A phenylalanine on one strand of the target lies under a cluster of binder side chains, methionines prominent among them. The target is an H-type lectin domain-containing protein from a marine sediment metagenome, possibly a single domain of it. Nothing here comes from a measurement: the structures and outcomes are all predictions.

Target sequence: MAIAEEDFGHSELVGGGVTTLHSHPGNVDVRSGVIINVTDGSFGIVQFAADPANRFANSPHVVLTLHGTSLAVDIPILSYVTTNSFEWNIHKGHGGTSHTWNIYWIATDAGSL

Starting minibinder, 71 residues: SNSKFGPGSHYIFKVFDEDNNELEVINDYKASGKTMEEMMELLRKKMEEFYEKHGAKDRFYTFFMEPVDDN

This is the structural model for those sequences.
């Protein structure tokens, strides 16, 4: 019944279905995490998988953000992304006292979408 | 960049597991006179040493260098 499906959600999309509007593969690889209590001026590496067989198939898109209660202006820097890691640092945006942040990160490999 | 870390700069190496438990805190590393790239290479070396010693029990780990503020 065409009317029953016009204004409802996309029940055929649950579980990674395909529609006439677009295709959506059901195997997008999304990983996320948080690095807690990081002092500005720190630098590091997140290794996505300790066993390289579990790495992303393609270098993911990575987004970083800082969460904290500090009034300081600091910048999370993403410097190098591979299929199994990203490198980061927190640029201290002023000459004031050191501050502590949580770094939230999301890494997404949508494949060939 | 060619910028080098200043006199007295030093760092602490830390390892966290996927649940943010602090697994290892390793001694003071001098950064004075090194570039950021040289310090990143040291971090990569320490990461490799960690895997050799502890194996890969968790899905992922976080490795970083934290500055010691002694101005």
């Amino acid at each position: 019944m065409a009317i029953a499906e016009e204004d409802f959600g996309h029940s055929e999309l649950v579980g990674g279905g395909v529609t006439t509007l677009h295709s959506h593969p059901g195997n997008v690889d999304v990983r996320s995490g948080v690095i807690i209590n990081v002092t500005d001026g720190s630098f590091g590496i997140v290794q996505f998988a300790a066993d390289p067989a579990n790495r992303f198939a393609n270098s993911p898109h990575v987004v970083l953000t800082l969460h904290g209660t500090s009034l300081a202006v600091d910048i999370p820097i993403l410097s190098y992304v591979t299929t199994n890691s990203f490198e980061w640092n927190i640029h201290k945006g002023h000459g004031g006292t050191s501050h502590t942040w949580n770094i939230y990160w999301i890494a997404t490999d949508a494949g060939s979408l | 960049s060619n910028s080098k870390f200043g006199p007295g700069s030093h760092y602490i190496f830390k390892v966290f597991d996927e649940d943010n438990n602090e697994l290892e805190v390793i001694n003071d590393y001098k950064a004075s006179g090194k570039t950021m790239e040289e310090m990143m290479e040291l971090l990569r070396k320490k990461m490799e040493e960690f895997y050799e010693k502890h194996g890969a029990k968790d899905r992922f780990y976080t490795f970083f260098m934290e500055p010691v503020d002694d101005n």

That phenylalanine is target Phe43. The binder's third strand pairs with the target backbone at Phe43, Ile45 and Gln47, while its first helix covers the same stretch. Each mutant is made from the best design so far, the incumbent, and compared with it.

## Mutant 1: P67I

Q: In which direction does P67I push binding?

A: Downward, by prediction. Binder Pro67, on the third strand, rests against target Gly41 and Ser42. With isoleucine, the complex cannot be modelled reliably, so we can only guess that the compact ring fits here better than a branched chain. The starting design remains the incumbent.

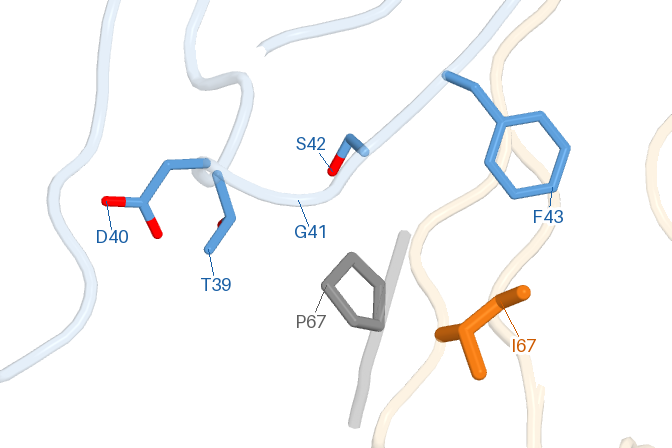
P67I near target Thr39 through Phe43, with the old side chain gray, the new one orange and target residues blue. In every panel, a dashed line is a polar contact in that particular model; some don't hold up in repeat predictions, and the text doesn't count them.

## Mutant 2: E66W

Q: Would dropping E66W from the panel mean missing a better binder?

A: No, drop it; predicted binding declines. Binder Glu66 lies against target Thr39 and hydrogen-bonds to it. Tryptophan replaces a hydrogen-bond acceptor with a bulky ring, which may explain the loss, though the mutant's placement is too uncertain to show its contacts.

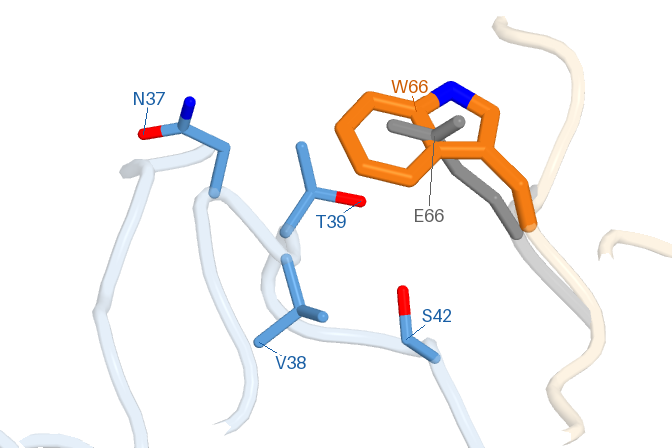
E66W beside target Asn37, Val38, Thr39 and Ser42.

## Mutant 3: F16R

Q: Judge the F16R mutant: does binding drop?

A: No, predicted binding climbs sharply. On the binder's first strand, Phe16 only grazes target Ile36, whereas arginine hydrogen-bonds to that residue's backbone. Its long, flexible chain probably brings a donor within reach of a free carbonyl.

Elsewhere, binder Asn20 also bonds to the target's Ile36 backbone, binder Asp58 bonds to target Asn54, and binder Phe64 meets target Val38. F16R is carried forward in the new incumbent.

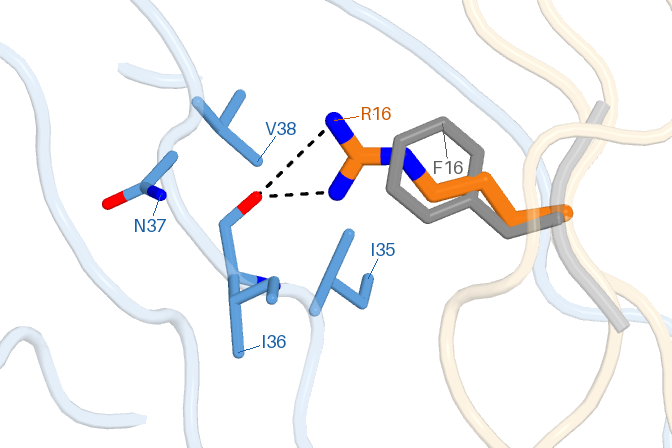
F16R beside target Ile35 through Val38.

## Mutant 4: M47R

Q: May I ask whether M47R reduces the binder's hold?

A: The predicted hold is about the same. Met47, on the binder's helix, lies against target Ile45 and Gln47. Arginine exchanges that packing for a hydrogen bond to the glutamine, apparently an even trade once the shifts nearby are included. The incumbent keeps methionine.

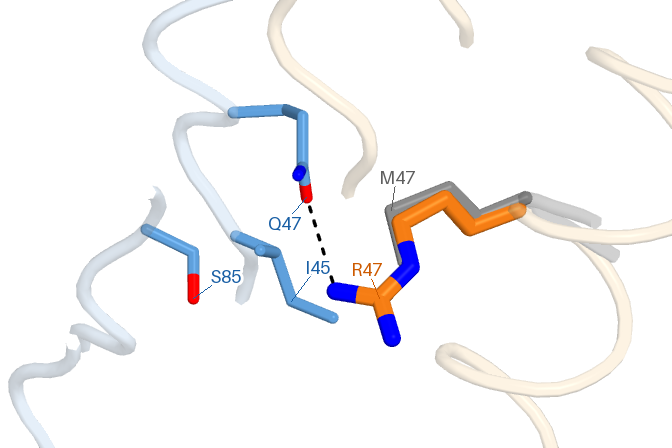
M47R with target Ile45, Gln47 and Ser85.

## Mutant 5: R59N

Q: R59N: good idea or bad idea for binding?

A: Neither, really; modelled binding holds steady. Binder Arg59, in a loop, shares a backbone hydrogen bond with target Ala50. Asparagine merely brushes target Phe48 through Ala50, and binder Asp58 releases target Asn54. These loop bonds seem dispensable, but the incumbent stands.

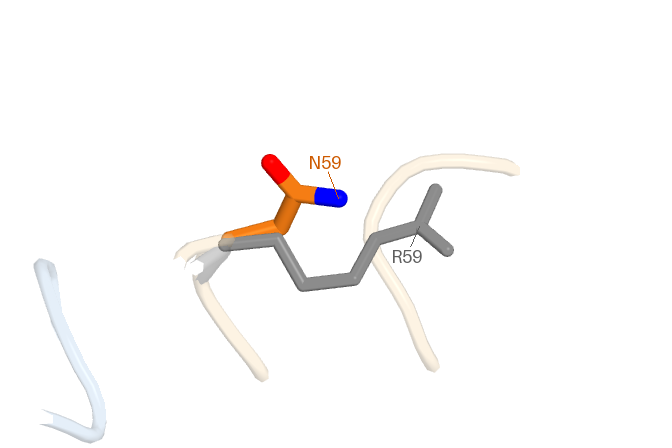
R59N, with no target residue near enough to draw.

## Mutant 6: R16G

Q: Which way does R16G move binding?

A: Steeply downward, in the prediction. Binder Arg16 bonds to the backbone of target Ile36, while glycine has no side chain and makes no lasting contact. Glycine may also loosen the binder's strand, compounding the loss of the bond. Arginine stays.

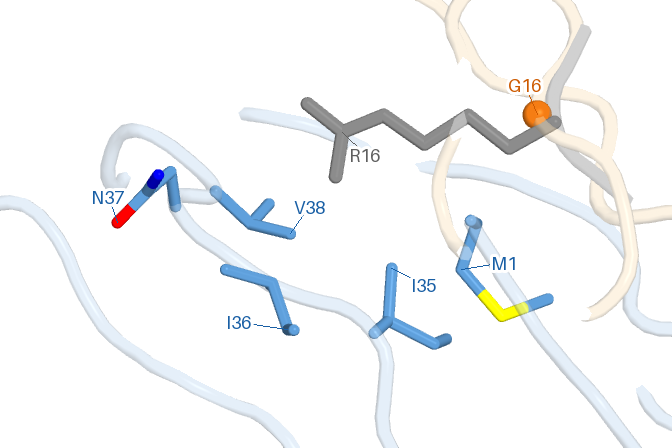
R16G with target Met1 and Ile35 through Val38.

## Mutant 7: Y51L

Q: If we leave Y51L out, do we miss a better binder?

A: No, it is expected to bind about the same. At this position on the binder's helix, leucine touches target Gln47 and Ala50 just as tyrosine does, and binder Phe63 gains contact with that glutamine. Neither the aromatic ring nor its hydroxyl appears necessary. The incumbent is unchanged.

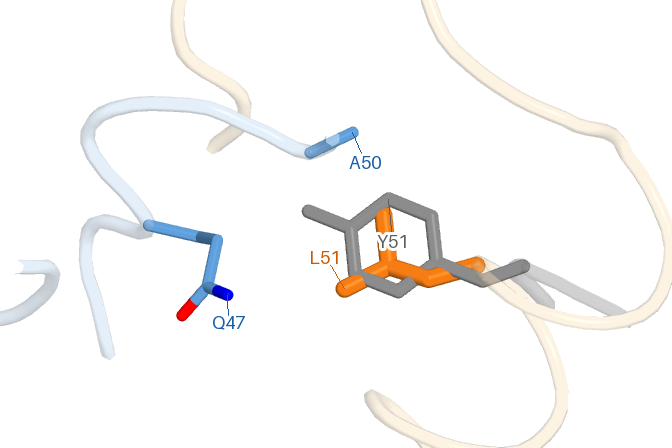
Y51L beside target Gln47 and Ala50.

## Mutant 8: R16H

Q: What is your verdict on R16H: does binding fall?

A: Yes, predicted binding falls. Histidine only skims target Ile35 and Ile36, without arginine's bond to the backbone. Other contacts go too, including binder Phe64 against target Val38. Histidine can donate a hydrogen bond, so reach is probably what it lacks. We keep arginine.

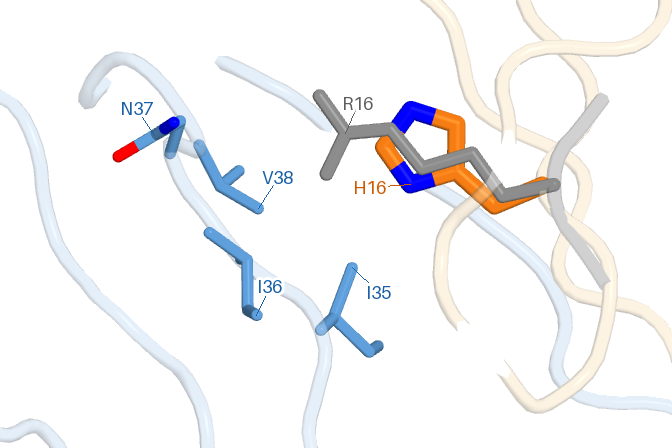
R16H beside target Ile35 through Val38.

## Mutant 9: M47H

Q: Does M47H loosen the binder's hold on the target?

A: Yes, the computed hold is reduced. Histidine retains methionine's contacts with target Ile45 and Gln47 and adds a hydrogen bond to the latter, while binder Met40 loses target Ile45. The contacts don't clearly explain the decline, though a rigid ring may fit less easily than flexible methionine or arginine. Methionine stays.

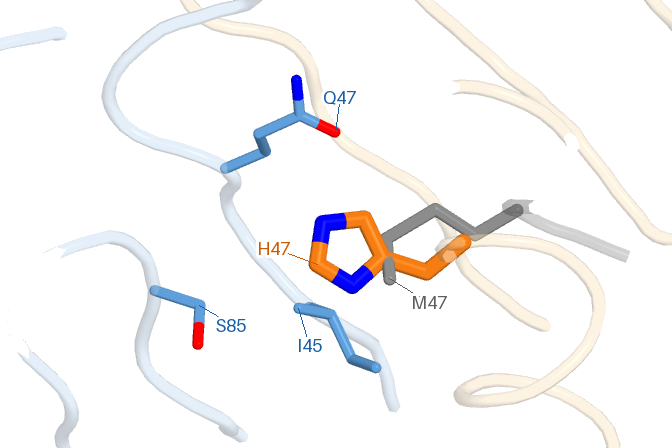
M47H with target Ile45, Gln47 and Ser85.

## Mutant 10: F64V

Q: Is F64V a good or a bad idea for binding?

A: A bad one; predicted binding drops a long way. Binder Phe64, on the third strand, spans target Val38 and Trp88, but valine reaches only the tryptophan. Among other shifts, binder Glu66 stops packing against target Thr39. This patch seems to need more nonpolar surface than valine offers, and phenylalanine stays.

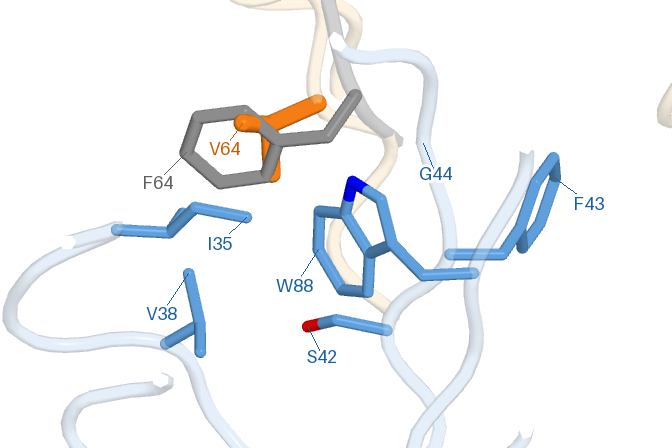
F64V among target Ile35, Val38, Phe43 and Trp88.

## Mutant 11: R44F

Q: Where does R44F push binding?

A: Nowhere much; the prediction stays put. Arg44, on the binder's helix, forms a salt bridge with target Glu87. Phenylalanine leans on target Ile45 instead, and binder Phe5 settles against target Phe43. New nonpolar contact plausibly offsets the lost charge pair. The mutation is not adopted.

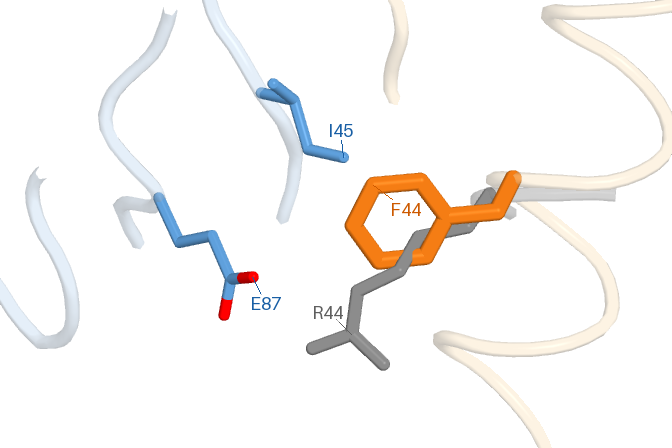
R44F with target Ile45 and Glu87.

## Mutant 12: F5Q

Q: Suppose we discard F5Q. Have we lost a better binder?

A: No, modelled binding declines, so it goes. Phe5, in a binder loop, has only glancing contact with target Phe43, and glutamine has no persistent contact with the target. So small a difference explains little; the ring might instead help support the binder's own structure.

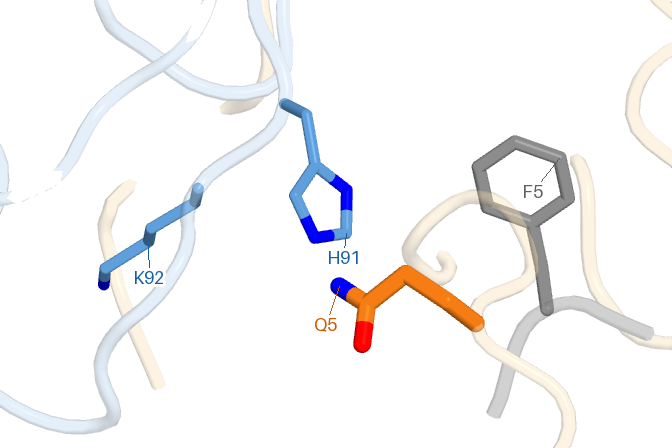
F5Q, with the old binder laid onto the new pose, near target His91 and Lys92.

## Mutant 13: F64R

Q: Now judge F64R: does binding drop?

A: Yes, it is predicted to drop heavily. Arginine still touches target Trp88 and bonds to the target backbone at Ile36 and Asn37, but gives up phenylalanine's contact with target Val38. Binder Asn20 loses its bond to target Ile36, and binder Thr62 leaves target Ile35.

Both valine and arginine miss target Val38, suggesting that broad nonpolar coverage matters more here than extra hydrogen bonds. The incumbent keeps phenylalanine.

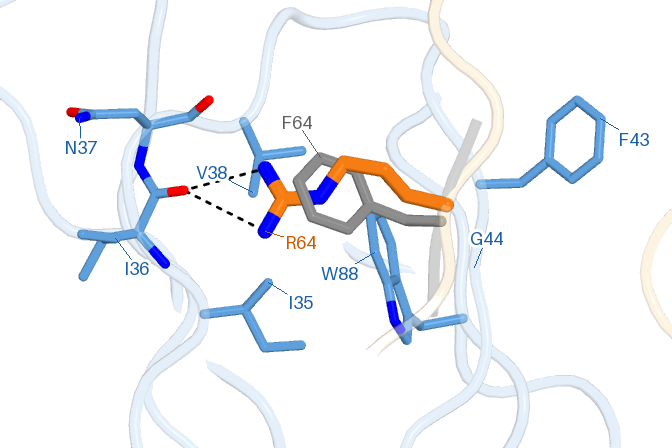
F64R with target Ile35 through Val38 and Trp88.

## Mutant 14: N20D

Q: Would you say N20D weakens the binder's grip?

A: Yes, the modelled grip weakens. Binder Asn20, in a loop, hydrogen-bonds to the target backbone at Val34 and Ile36. Aspartate still rests on that isoleucine but makes neither bond. Since the shapes are so similar, the likely cause is replacing an amide donor with a negative charge beside backbone carbonyls. Asparagine stays.

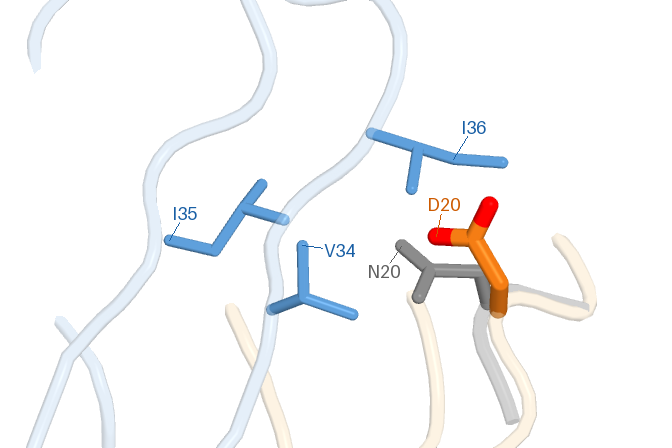
N20D beside target Val34, Ile35 and Ile36.

## Mutant 15: E66R

Q: How about E66R: good or bad for binding?

A: Bad; predicted affinity drops. Binder Glu66 nestles against target Thr39 and bonds to both its backbone and its side chain. Arginine scarcely reaches target Thr39 or Ser42. Like tryptophan, it cannot stand in for the carboxylate as an acceptor, which may account for both results. We keep glutamate.

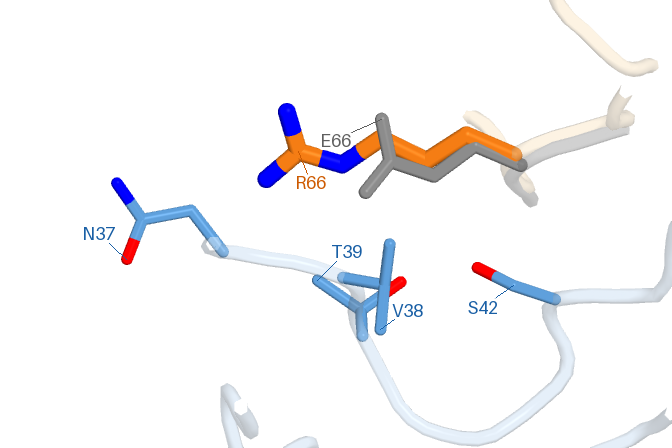
E66R beside target Asn37, Val38, Thr39 and Ser42.

## Mutant 16: F60M

Q: In which direction does F60M send binding?

A: Upward, by prediction. Binder Phe60, in the loop before the third strand, contacts target Gly33, Phe48 and Trp105. Methionine keeps the aromatic partners and exchanges the glycine for target Val46, perhaps because a flexible chain follows this nonpolar surface more closely.

Nearby, binder Phe63 gains contact with target Gln47 as binder Tyr51 loses it, and binder Tyr61 leaves target Ala50. F60M joins F16R in the incumbent.

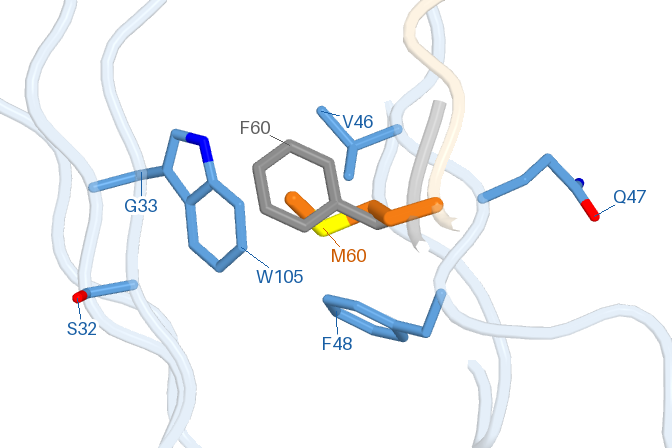
F60M among target Gly33, Val46, Phe48 and Trp105.

## Mutant 17: R44F

Q: Would passing over R44F on this new incumbent cost us a better binder?

A: No, expected binding is again about the same. The salt bridge to target Glu87 gives way to packing against target Ile45. Binder Phe63 also gains that isoleucine, while binder Met40, Leu43 and Met47 lose it, so contact seems mostly redistributed. Arginine stays.

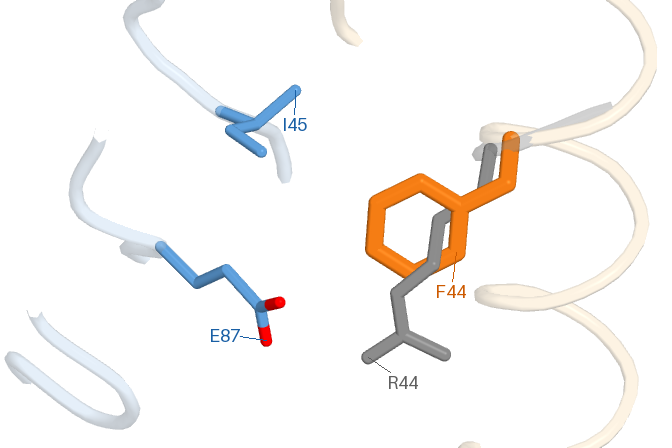
R44F beside target Ile45 and Glu87.

## Mutant 18: F63L

Q: Weigh up F63L: does binding fall?

A: No, predicted binding holds steady. Leucine preserves the backbone bond to target Ile45 but loses phenylalanine's contact with target Gln47, which binder Tyr51 picks up. This position may contribute mainly through strand pairing. The incumbent stands.

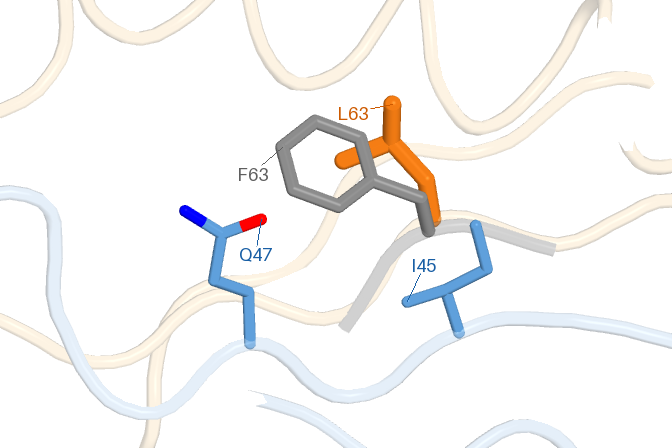
F63L beside target Ile45 and Gln47.

## What the target wants

The best design overall is F16R+F60M, predicted to bind far better than the start, and its interface is modelled with confidence.

Final sequence: SNSKFGPGSHYIFKVRDEDNNELEVINDYKASGKTMEEMMELLRKKMEEFYEKHGAKDRMYTFFMEPVDDN

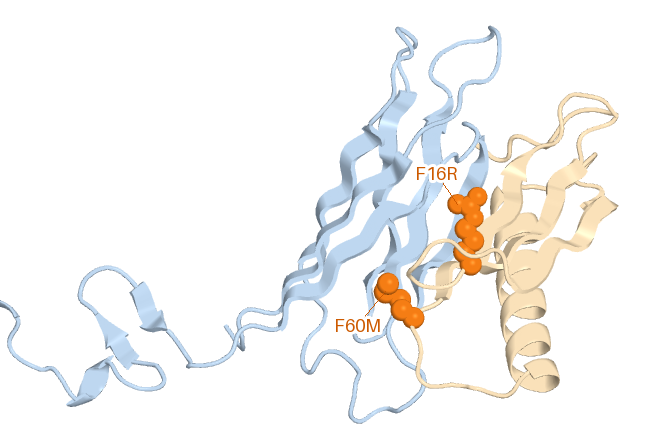
The whole final complex, target pale blue and binder pale orange, with the side chains of F16R+F60M as orange spheres.

The predictions favor a binder strand paired along target Phe43, Ile45 and Gln47, with nonpolar helix residues covering that stretch. Beside target Val34 and Ile36, they favor donors that reach the backbone: a long arginine at binder position 16 and a neutral amide at 20. They also favor a large nonpolar ring at binder position 64 against target Trp88, flexible methionine at 60 against target Val46, Phe48 and Trp105, and a carboxylate at 66 for target Thr39. Binder Pro67 and Phe5 are worth keeping, for less certain reasons.

Binder positions 44, 51, 59 and 63 tolerate the replacements tried, and 47 accepts arginine but not histidine. The predictions argue against short or ring-shaped side chains at 16, a negative charge at 20, small or charged residues at 64, and bulky aromatic or positive ones at 66.